Target, GIY-YIG domain-containing protein: MPTKRPGRYWAYLLQCADGTYYAGSTNDVAGRIRLHNAGRGAKYVRGRAPASLVYMKRYHSCSTAMAAEWRLKRLTRREKMRLALAYKRVKHGAPLHY

Starting nanobody, numbered sequentially along the chain: DVQLVESGGGLVQPGGSLRLSCAASGRISSNTLMGWFRQAPGKAREFVVAIQGDRIKKDAVSLEGRFTISRDNAKNTVYLQINSLRPEDTAVYYCASGLPGLGPITSDEPLFVYWGQGTLVTVSS

Predicted structure:
């Protein structure tokens, strides 16, 4: 087990330029998205930039964030879209830009 | 996809009781987050109560004990029992659900992704 830091871990969903979705987890969402859009992140996103954040949820441990990432990856494309739309309604419109 | 259909609304007198039903189609299990919201005319939609597994989450209004959520997993149906009805309970009542299979959604802000069309409850003397 790596460290058991209480903290700031996230599972997140990006929508890529081709309309597909990418799921990940991180302790720094803004930094991770900047890397993705600069072509220095995941290879999947590299060829599909720009990608925008459409969902995120905080977890207190790396392991729970990684488990949540796994669950996000198992969603169908339609389910990811519905999650993103529901998240947008809760955040009252303004998209998260990075 | 999940479709949700509410029923059981109607006109009732103050002090009466009503049981609303929410029939779900698609993949719904006891681990799927299900909840009830209401919207009075001219007001924002407000959370009433939700159930996920054996866990029940209540809003301040539902903490008065007049609203009871239950589910019948064999029928894929969730119920809202409303007792001691008051005129201020007049609203359209909506059933909502989270994503099936997303895993447990705990005390954090639960996210509802599917919504029913609503059933009207009118409380008048």
């Amino acid at each position: 087990m790596p460290t058991k830091r209480p903290g700031r871990y996230w599972a997140y969903l990006l929508q890529c330029a081709d309309g597909t979705y990418y799921a990940g987890s991180t302790n720094d969402v803004a930094g991770r998205i900047r890397l993705h859009n600069a072509g220095r992140g995941a290879k999947y996103v590299r060829g599909r930039a720009p990608a925008s954040l459409v969902y995120m949820k905080r977890y207190h441990s790396c392991s729970t964030a990684m488990a949540a990432e796994w669950r996000l990856k198992r969603l169908t494309r339609r389910e990811k879209m519905r999650l993103a739309l529901a998240y947008k309604r809760v955040k009252h419109g303004a998209p998260l830009h990075y | 996809d999940v479709q949700l259909v509410e029923s059981g609304g109607g006109l009732v007198q103050p002090g009466g009781s009503l049981r609303l039903s929410c029939a779900a189609s698609g993949r719904i299990s006891s681990n799927t987050l299900m909840g009830w919201f209401r919207q009075a005319p001219g007001k924002a939609r407000e959370f009433v109560v939700a159930i996920q597994g054996d866990r029940i989450k209540k809003d301040a209004v539902s903490l008065e004990g007049r609203f009871t959520i239950s589910r019948d997993n064999a029928k894929n149906t969730v119920y809202l029992q409303i007792n001691s009805l008051r005129p201020e309970d007049t609203a359209v009542y909506y059933c909502a659900s989270g994503l099936p299979g997303l895993g447990p959604i705990t005390s954090d802000e639960p996210l509802f992704v599917y919504w029913g069309q609503g059933t009207l409850v009118t409380v008048s003397s």

All structures and binding outcomes described here were computed, and none rests on a measurement of affinity.

The variant P100→S/D108→F/L111→R, all in CDR3, gave a large predicted loss against the starting design. Binder L111 had packed against target Y55, A86, Y87 and V90, whereas D108 only grazed the target and P100 made no steady contact. No reliable pose emerged. Arginine may suit this largely nonpolar patch poorly, but its effect was not isolated.

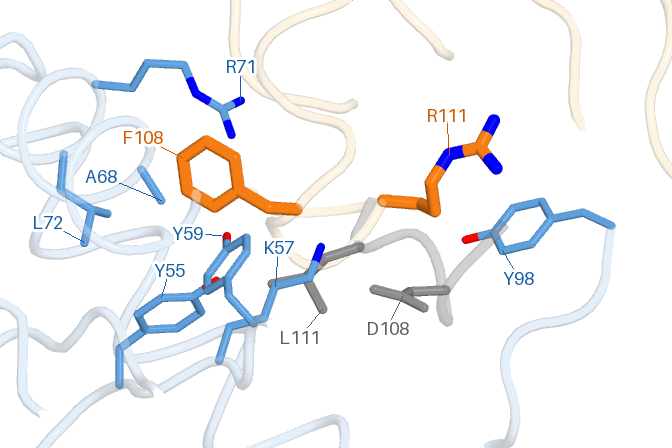
L111→R and D108→F are shown with target residues including Y55, K57 and Y59, with old side chains gray, new ones orange and the target's residues blue. Only one of the repeated predictions is pictured each time, with dashes for its possible hydrogen bonds; the text counts only contacts that most of the models share.

With G103→R/V113→T/Y114→V, computed binding fell sharply. In the parent, V113 and Y114 rested on target A86 and R82, along one helix, and G103 brushed target R71. The variant could not be placed with confidence. Added polarity at 113, a lost ring at 114 or a positive charge near R71 could each have contributed.

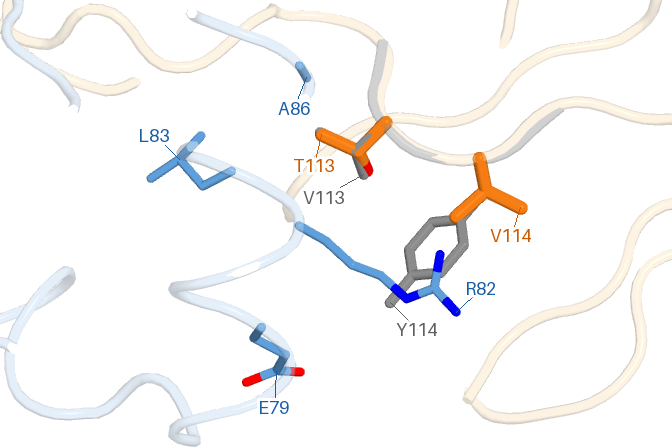
V113→T and Y114→V are laid onto the earlier design's pose beside target R82, L83 and A86.

L111→M alone ranked lower than the parent. Methionine is as nonpolar as leucine but unbranched and more flexible, and it gave no dependable pose against the target patch of Y55, A86, Y87 and V90. Hydrophobicity by itself was apparently insufficient here.

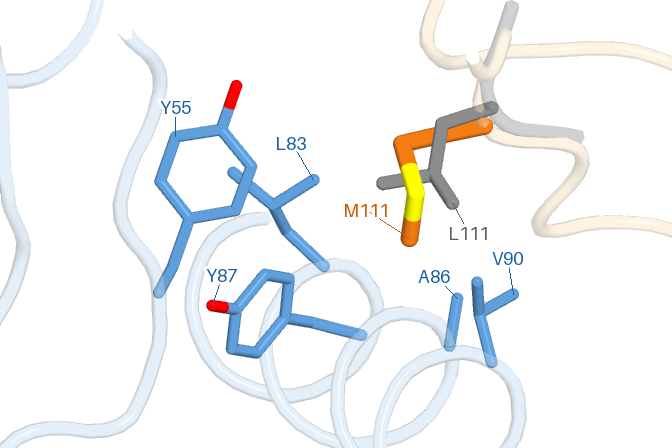
L111→M is shown with target Y55, A86, Y87 and V90.

A large predicted loss followed L99→Y/D108→Y/L111→I. Binder L99 had packed on target L75, E79 and L83, so two well-packed leucines changed shape at once, and the pose became uncertain. Tyrosine may have been too bulky at 99, although the mutations were not separated.

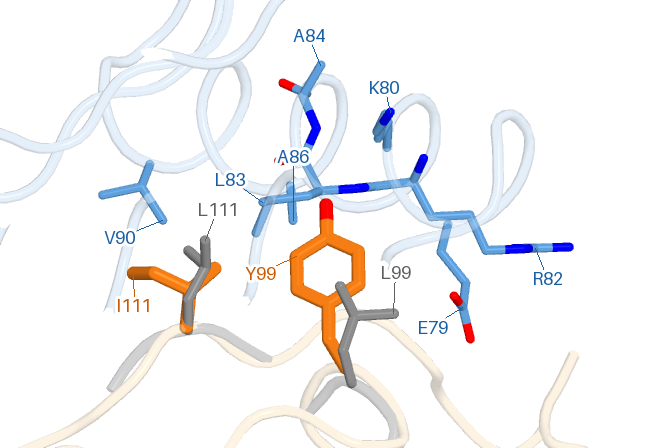
L111→I and L99→Y are laid onto the earlier design's pose near target E79, L83, A86 and V90.

L102→E/L111→I/Y114→F also lowered computed binding. It put a carboxylate where binder L102 had touched target L83, reshaped the side chain at 111 and removed the hydroxyl of Y114. Charge against a leucine is generally costly, but without a trustworthy pose the cause remained open.

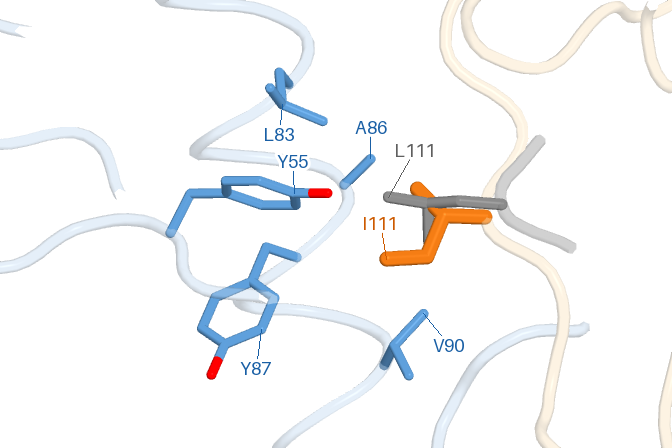
L111→I is shown with target Y55, L83, A86 and Y87.

L111→D produced a predicted gain and became the parent. The pose shifted, and the leucine's contacts with target A86, Y87 and V90 gave way to a hydrogen bond to Y55, a salt bridge with K57 and packing on Y55 and L83. The backbone of binder E109 also gained a hydrogen bond to target K57. Position 111 thus seemed to benefit from engaging polar groups on the target strand.

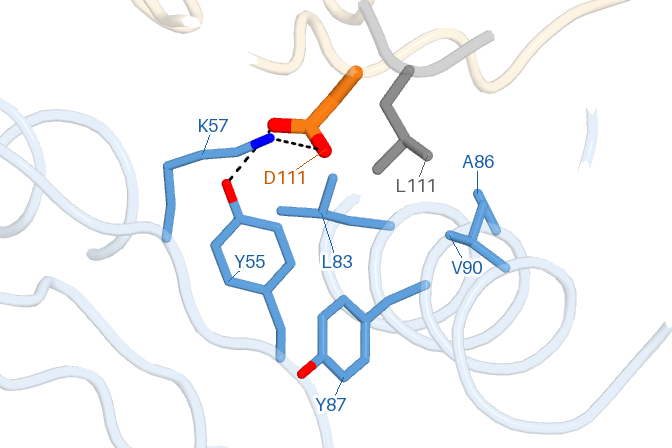
L111→D is shown with target Y55, K57 and L83.

P100→G/S107→M/V113→A ranked far below this new parent. Binder V113 had packed on target L83 and A86, while P100 and S107 made only glancing contacts. No credible pose was found. Alanine would cover less of the helix and glycine could loosen the loop, but neither was tested alone.

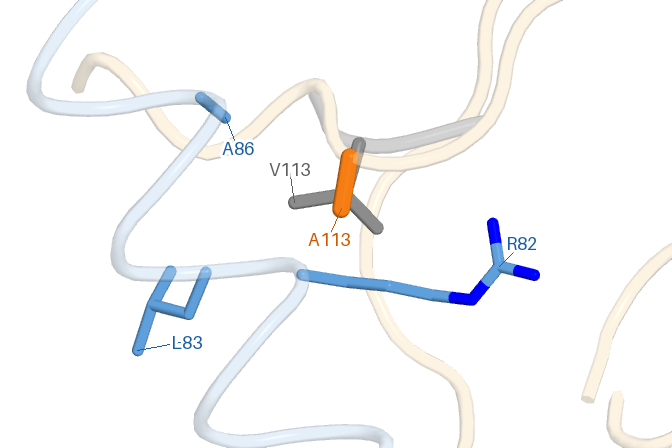
V113→A is shown with target R82, L83 and A86.

Computed binding went up with P110→A, which was carried forward. The proline's backbone had hydrogen-bonded to target Y98; in a shifted pose, the alanine packed on target Y87 and V90. Binder L102 gained a backbone hydrogen bond to target R71, T106 bonded to K57, and E109 packed on V90. In exchange, E109 lost its bond to K57 and D111 its packing on Y55 and L83. Removing the proline ring plausibly let the loop settle against the helix.

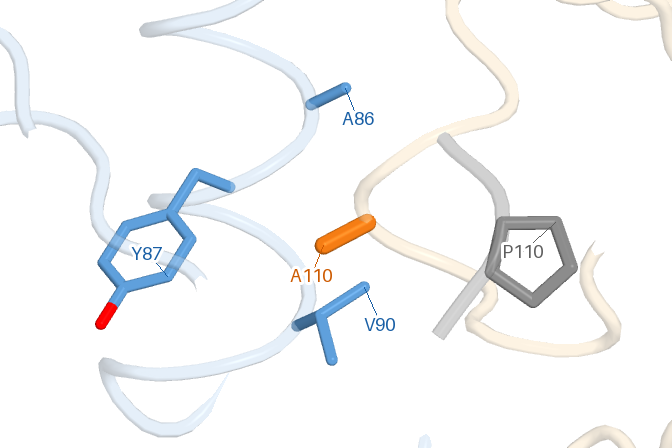
P110→A is shown with target A86, Y87 and V90, with the old binder laid onto the new pose.

R55→K/G103→P/P104→D ranked higher and was adopted. Binder position 55, in CDR2, had no steady contact before or after. Residues 103 and 104 had only skimmed target R71; after a pose shift, P103 packed on target Y59 and A68, and D104 lightly touched Y59 and T64. The backbone hydrogen bond to R71 passed from binder L102 to P100, and L102 traded packing on target L83 for R71. Moving the proline may have reshaped the loop favorably, though no single mutation could be credited.

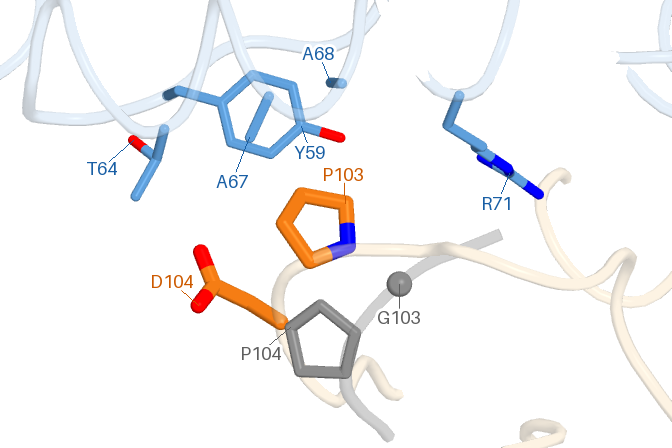
G103→P and P104→D are shown with target Y59, T64, A68 and R71.

P100→R/G101→Q/D111→Y brought a predicted gain and became the parent. R100 made no steady contact, giving up the proline's backbone bond to target R71. Q101 packed on target L75 and hydrogen-bonded to E79, where glycine had merely brushed R71. Y111 replaced the aspartate's salt bridge and hydrogen bond with packing on target Y55, K57 and Y87 and a hydrogen bond to the M56 backbone.

The pose moved again: binder L102 added target L72 and L83, and D104 packed on K57, while P103 left Y59 and A68, and R27 in CDR1 lost its salt bridge with E79. Both Q101 and Y111 combined packing with hydrogen bonding, which may explain the gain, but their shares were unresolved.

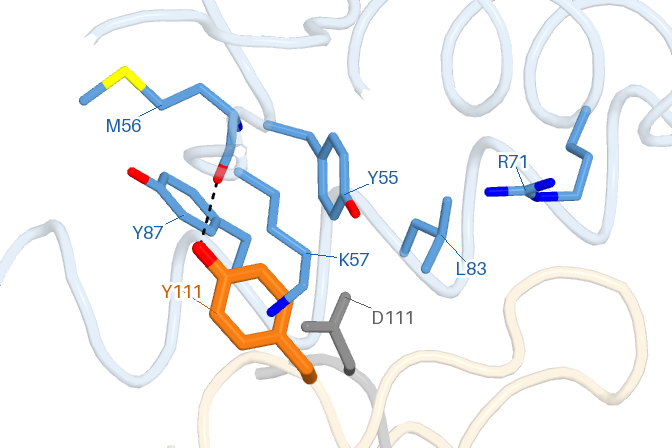
D111→Y is shown with target Y55, M56, K57 and Y87.

Computed binding dropped steeply for L99→I/L102→V/Y114→T, which had no reliable pose. The parent's two leucines together covered target R71, L72, L75, E79 and L83, and Y114 lay against R82. All three replacements branch close to the backbone and may have lacked the reach to maintain this packing.

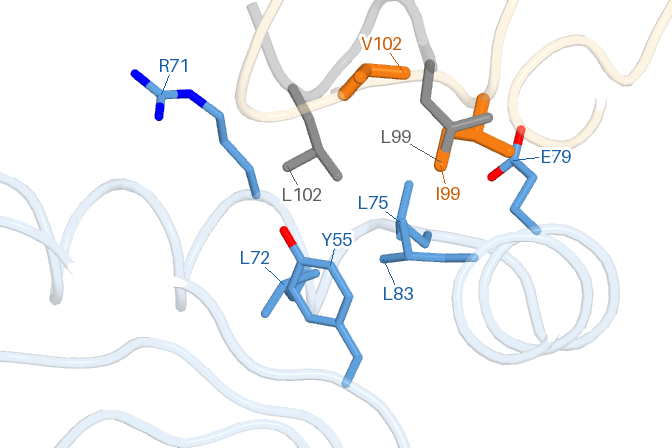
L99→I and L102→V are shown with target R71, L72, L75, E79 and L83.

The single mutation Y111→F caused a large predicted loss and left the pose undetermined. Phenylalanine retains the ring that packed on target Y55, K57 and Y87 but lacks the hydroxyl, the likely donor to the M56 backbone. Together with the earlier gain from aspartate, this suggested that a hydrogen bond to the strand mattered at 111.

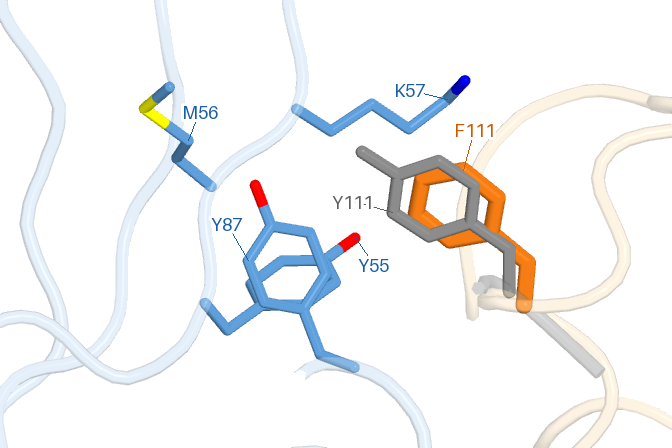
Y111→F is shown with target Y55, M56, K57 and Y87.

E109→D/A110→V/Y114→F ranked far lower than the parent. The shorter D109 scarcely reached target V90, on which glutamate had packed. V110 kept target Y87 and V90 but lost K91, and F114 still packed on R82. As the pose shifted, binder Q101 lost its hydrogen bond to target E79, and D104 lost both its packing on K57 and its bond to Y59. Modest substitutions thus appeared to disturb distant parts of the loop.

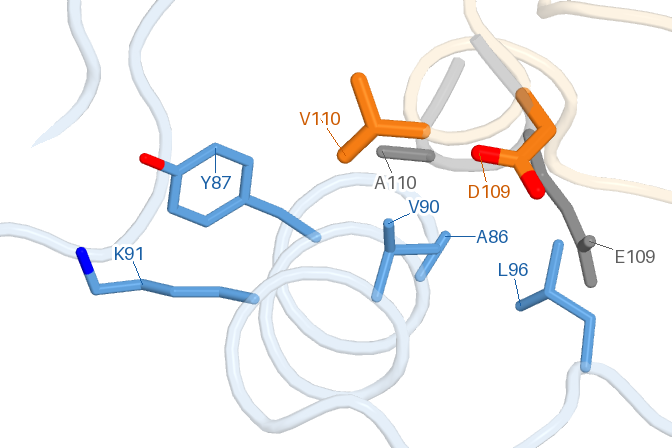
A110→V and E109→D are shown with target Y87, V90 and K91.

For L102→S/D108→K/Y111→H, the predicted loss was large, and no pose could be trusted. Serine removed most of the side chain that packed on target R71, L72 and L83. Lysine reversed the charge of binder D108, which in this parent formed a salt bridge with target K91. Histidine can hydrogen-bond but is shorter than tyrosine and may not have reached target M56. Any of these could have contributed.

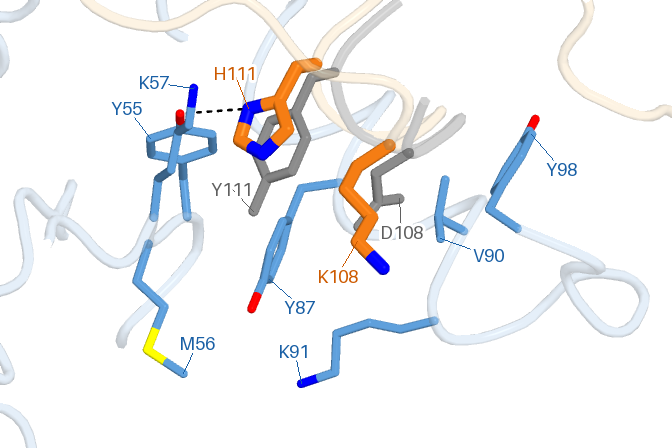
Y111→H and D108→K are shown with target Y55, M56, K57, Y87 and K91.

P103→I lowered computed binding. Isoleucine packed on target K57, whereas proline had packed on R71. Binder D104 lost its own contact with K57, and Q101 lost both L75 and its hydrogen bond to E79. New contacts from binder D1 to target R78 and from R100 to E79 evidently did not compensate. The proline may have served mainly to position its neighbors.

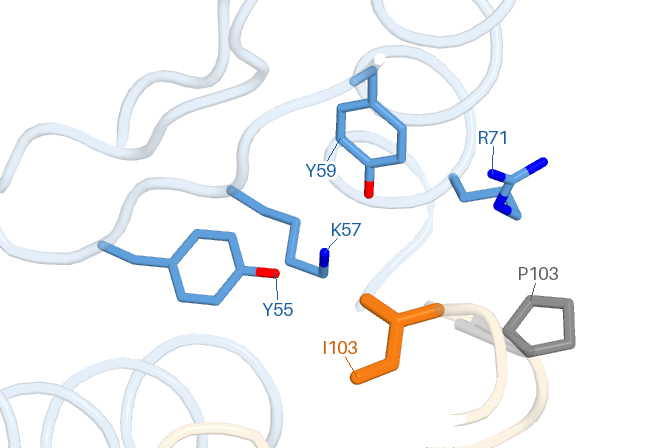
P103→I is shown with target K57, Y59 and R71.

L99→W/E109→Y/Y114→E ranked much lower, with no settled pose. It placed large rings where binder L99 had fitted against target L75, E79 and L83 and where E109 had touched V90. Glutamate at 114 could in principle pair with target R82, but it sacrificed the tyrosine's packing. The individual effects were unknown.

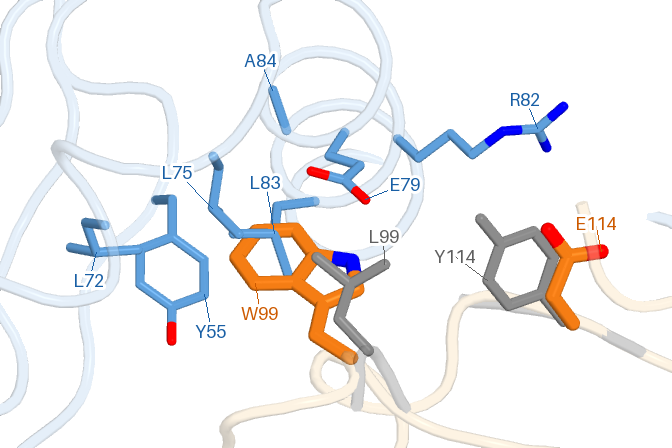
L99→W and Y114→E are laid onto the earlier design's pose near target L75, E79, R82 and L83.

D104→V alone gave a large predicted loss. In the parent, the aspartate packed on target K57 and Y59 and hydrogen-bonded to Y59. Valine offers neither a hydrogen-bonding side chain nor a charge complementary to the lysine, which may explain why no dependable pose remained.

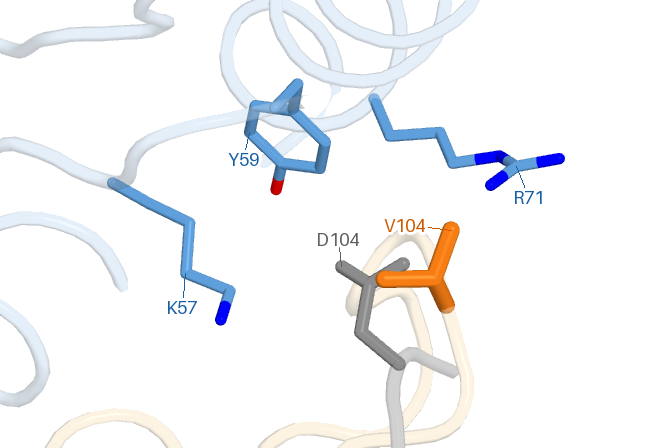
D104→V is shown with target K57, Y59 and R71.

Computed binding went down markedly with L99→K/Q101→L/L102→I, and the binder's placement was uncertain. Lysine introduced charge beside target L75 and L83, leucine removed the amide that bonded to target E79, and isoleucine altered the shape presented to R71, L72 and L83. These possible costs could not be told apart.

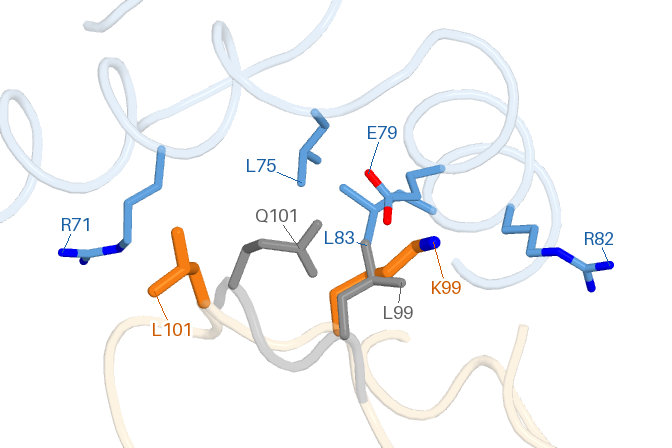
L99→K and Q101→L are shown with target R71, L75, E79 and L83.

D104→I ranked lower than the parent. Isoleucine still packed on target K57 but lost both the packing and the hydrogen bond with Y59. Its extra carbon may explain a milder loss than with valine, but neither nonpolar residue substituted for the aspartate.

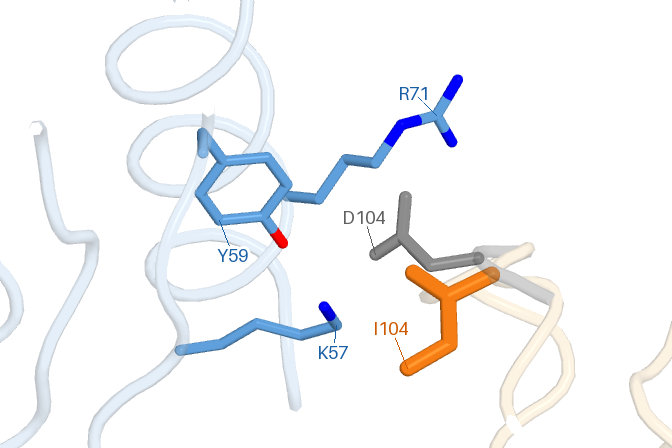
D104→I is shown with target K57, Y59 and R71.

The best design carried R55→K/P100→R/G101→Q/G103→P/P104→D/P110→A/L111→Y relative to the start. It ranked far higher than the starting nanobody and had a confidently predicted interface.

Final sequence: DVQLVESGGGLVQPGGSLRLSCAASGRISSNTLMGWFRQAPGKAREFVVAIQGDKIKKDAVSLEGRFTISRDNAKNTVYLQINSLRPEDTAVYYCASGLRQLPDITSDEAYFVYWGQGTLVTVSS

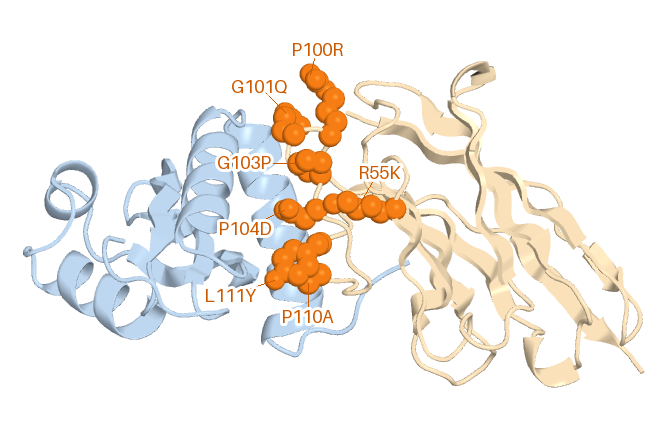
The whole final complex is shown with the target pale blue, the binder pale orange and side chains that differ from the start as orange spheres.

Overall, the predictions favored a CDR3 that packed along the target's helices and hydrogen-bonded to the neighboring strand. The clearest preferences, from single mutations, were tyrosine at binder 111, reaching the target M56 backbone; aspartate at 104, beside target K57 and Y59; proline at 103, against R71; and alanine at 110, against Y87, V90 and K91.

Support for the remaining positions came from modelled contacts and combined mutations. Leucines at binder 99 and 102 covered the patch around target L72, L75 and L83, Q101 bonded to E79, and V113 and Y114 lay along R82, with V113 also touching L83 and A86. Binder E109 packed on target V90, and acidic residues met the basic rim, with D108 at K91 and framework D1 at R78 and R82. The predictions disfavored purely nonpolar replacements at 104 and 111 and isoleucine at 103, and every combination that altered L99, L102, V113 or Y114 ranked lower.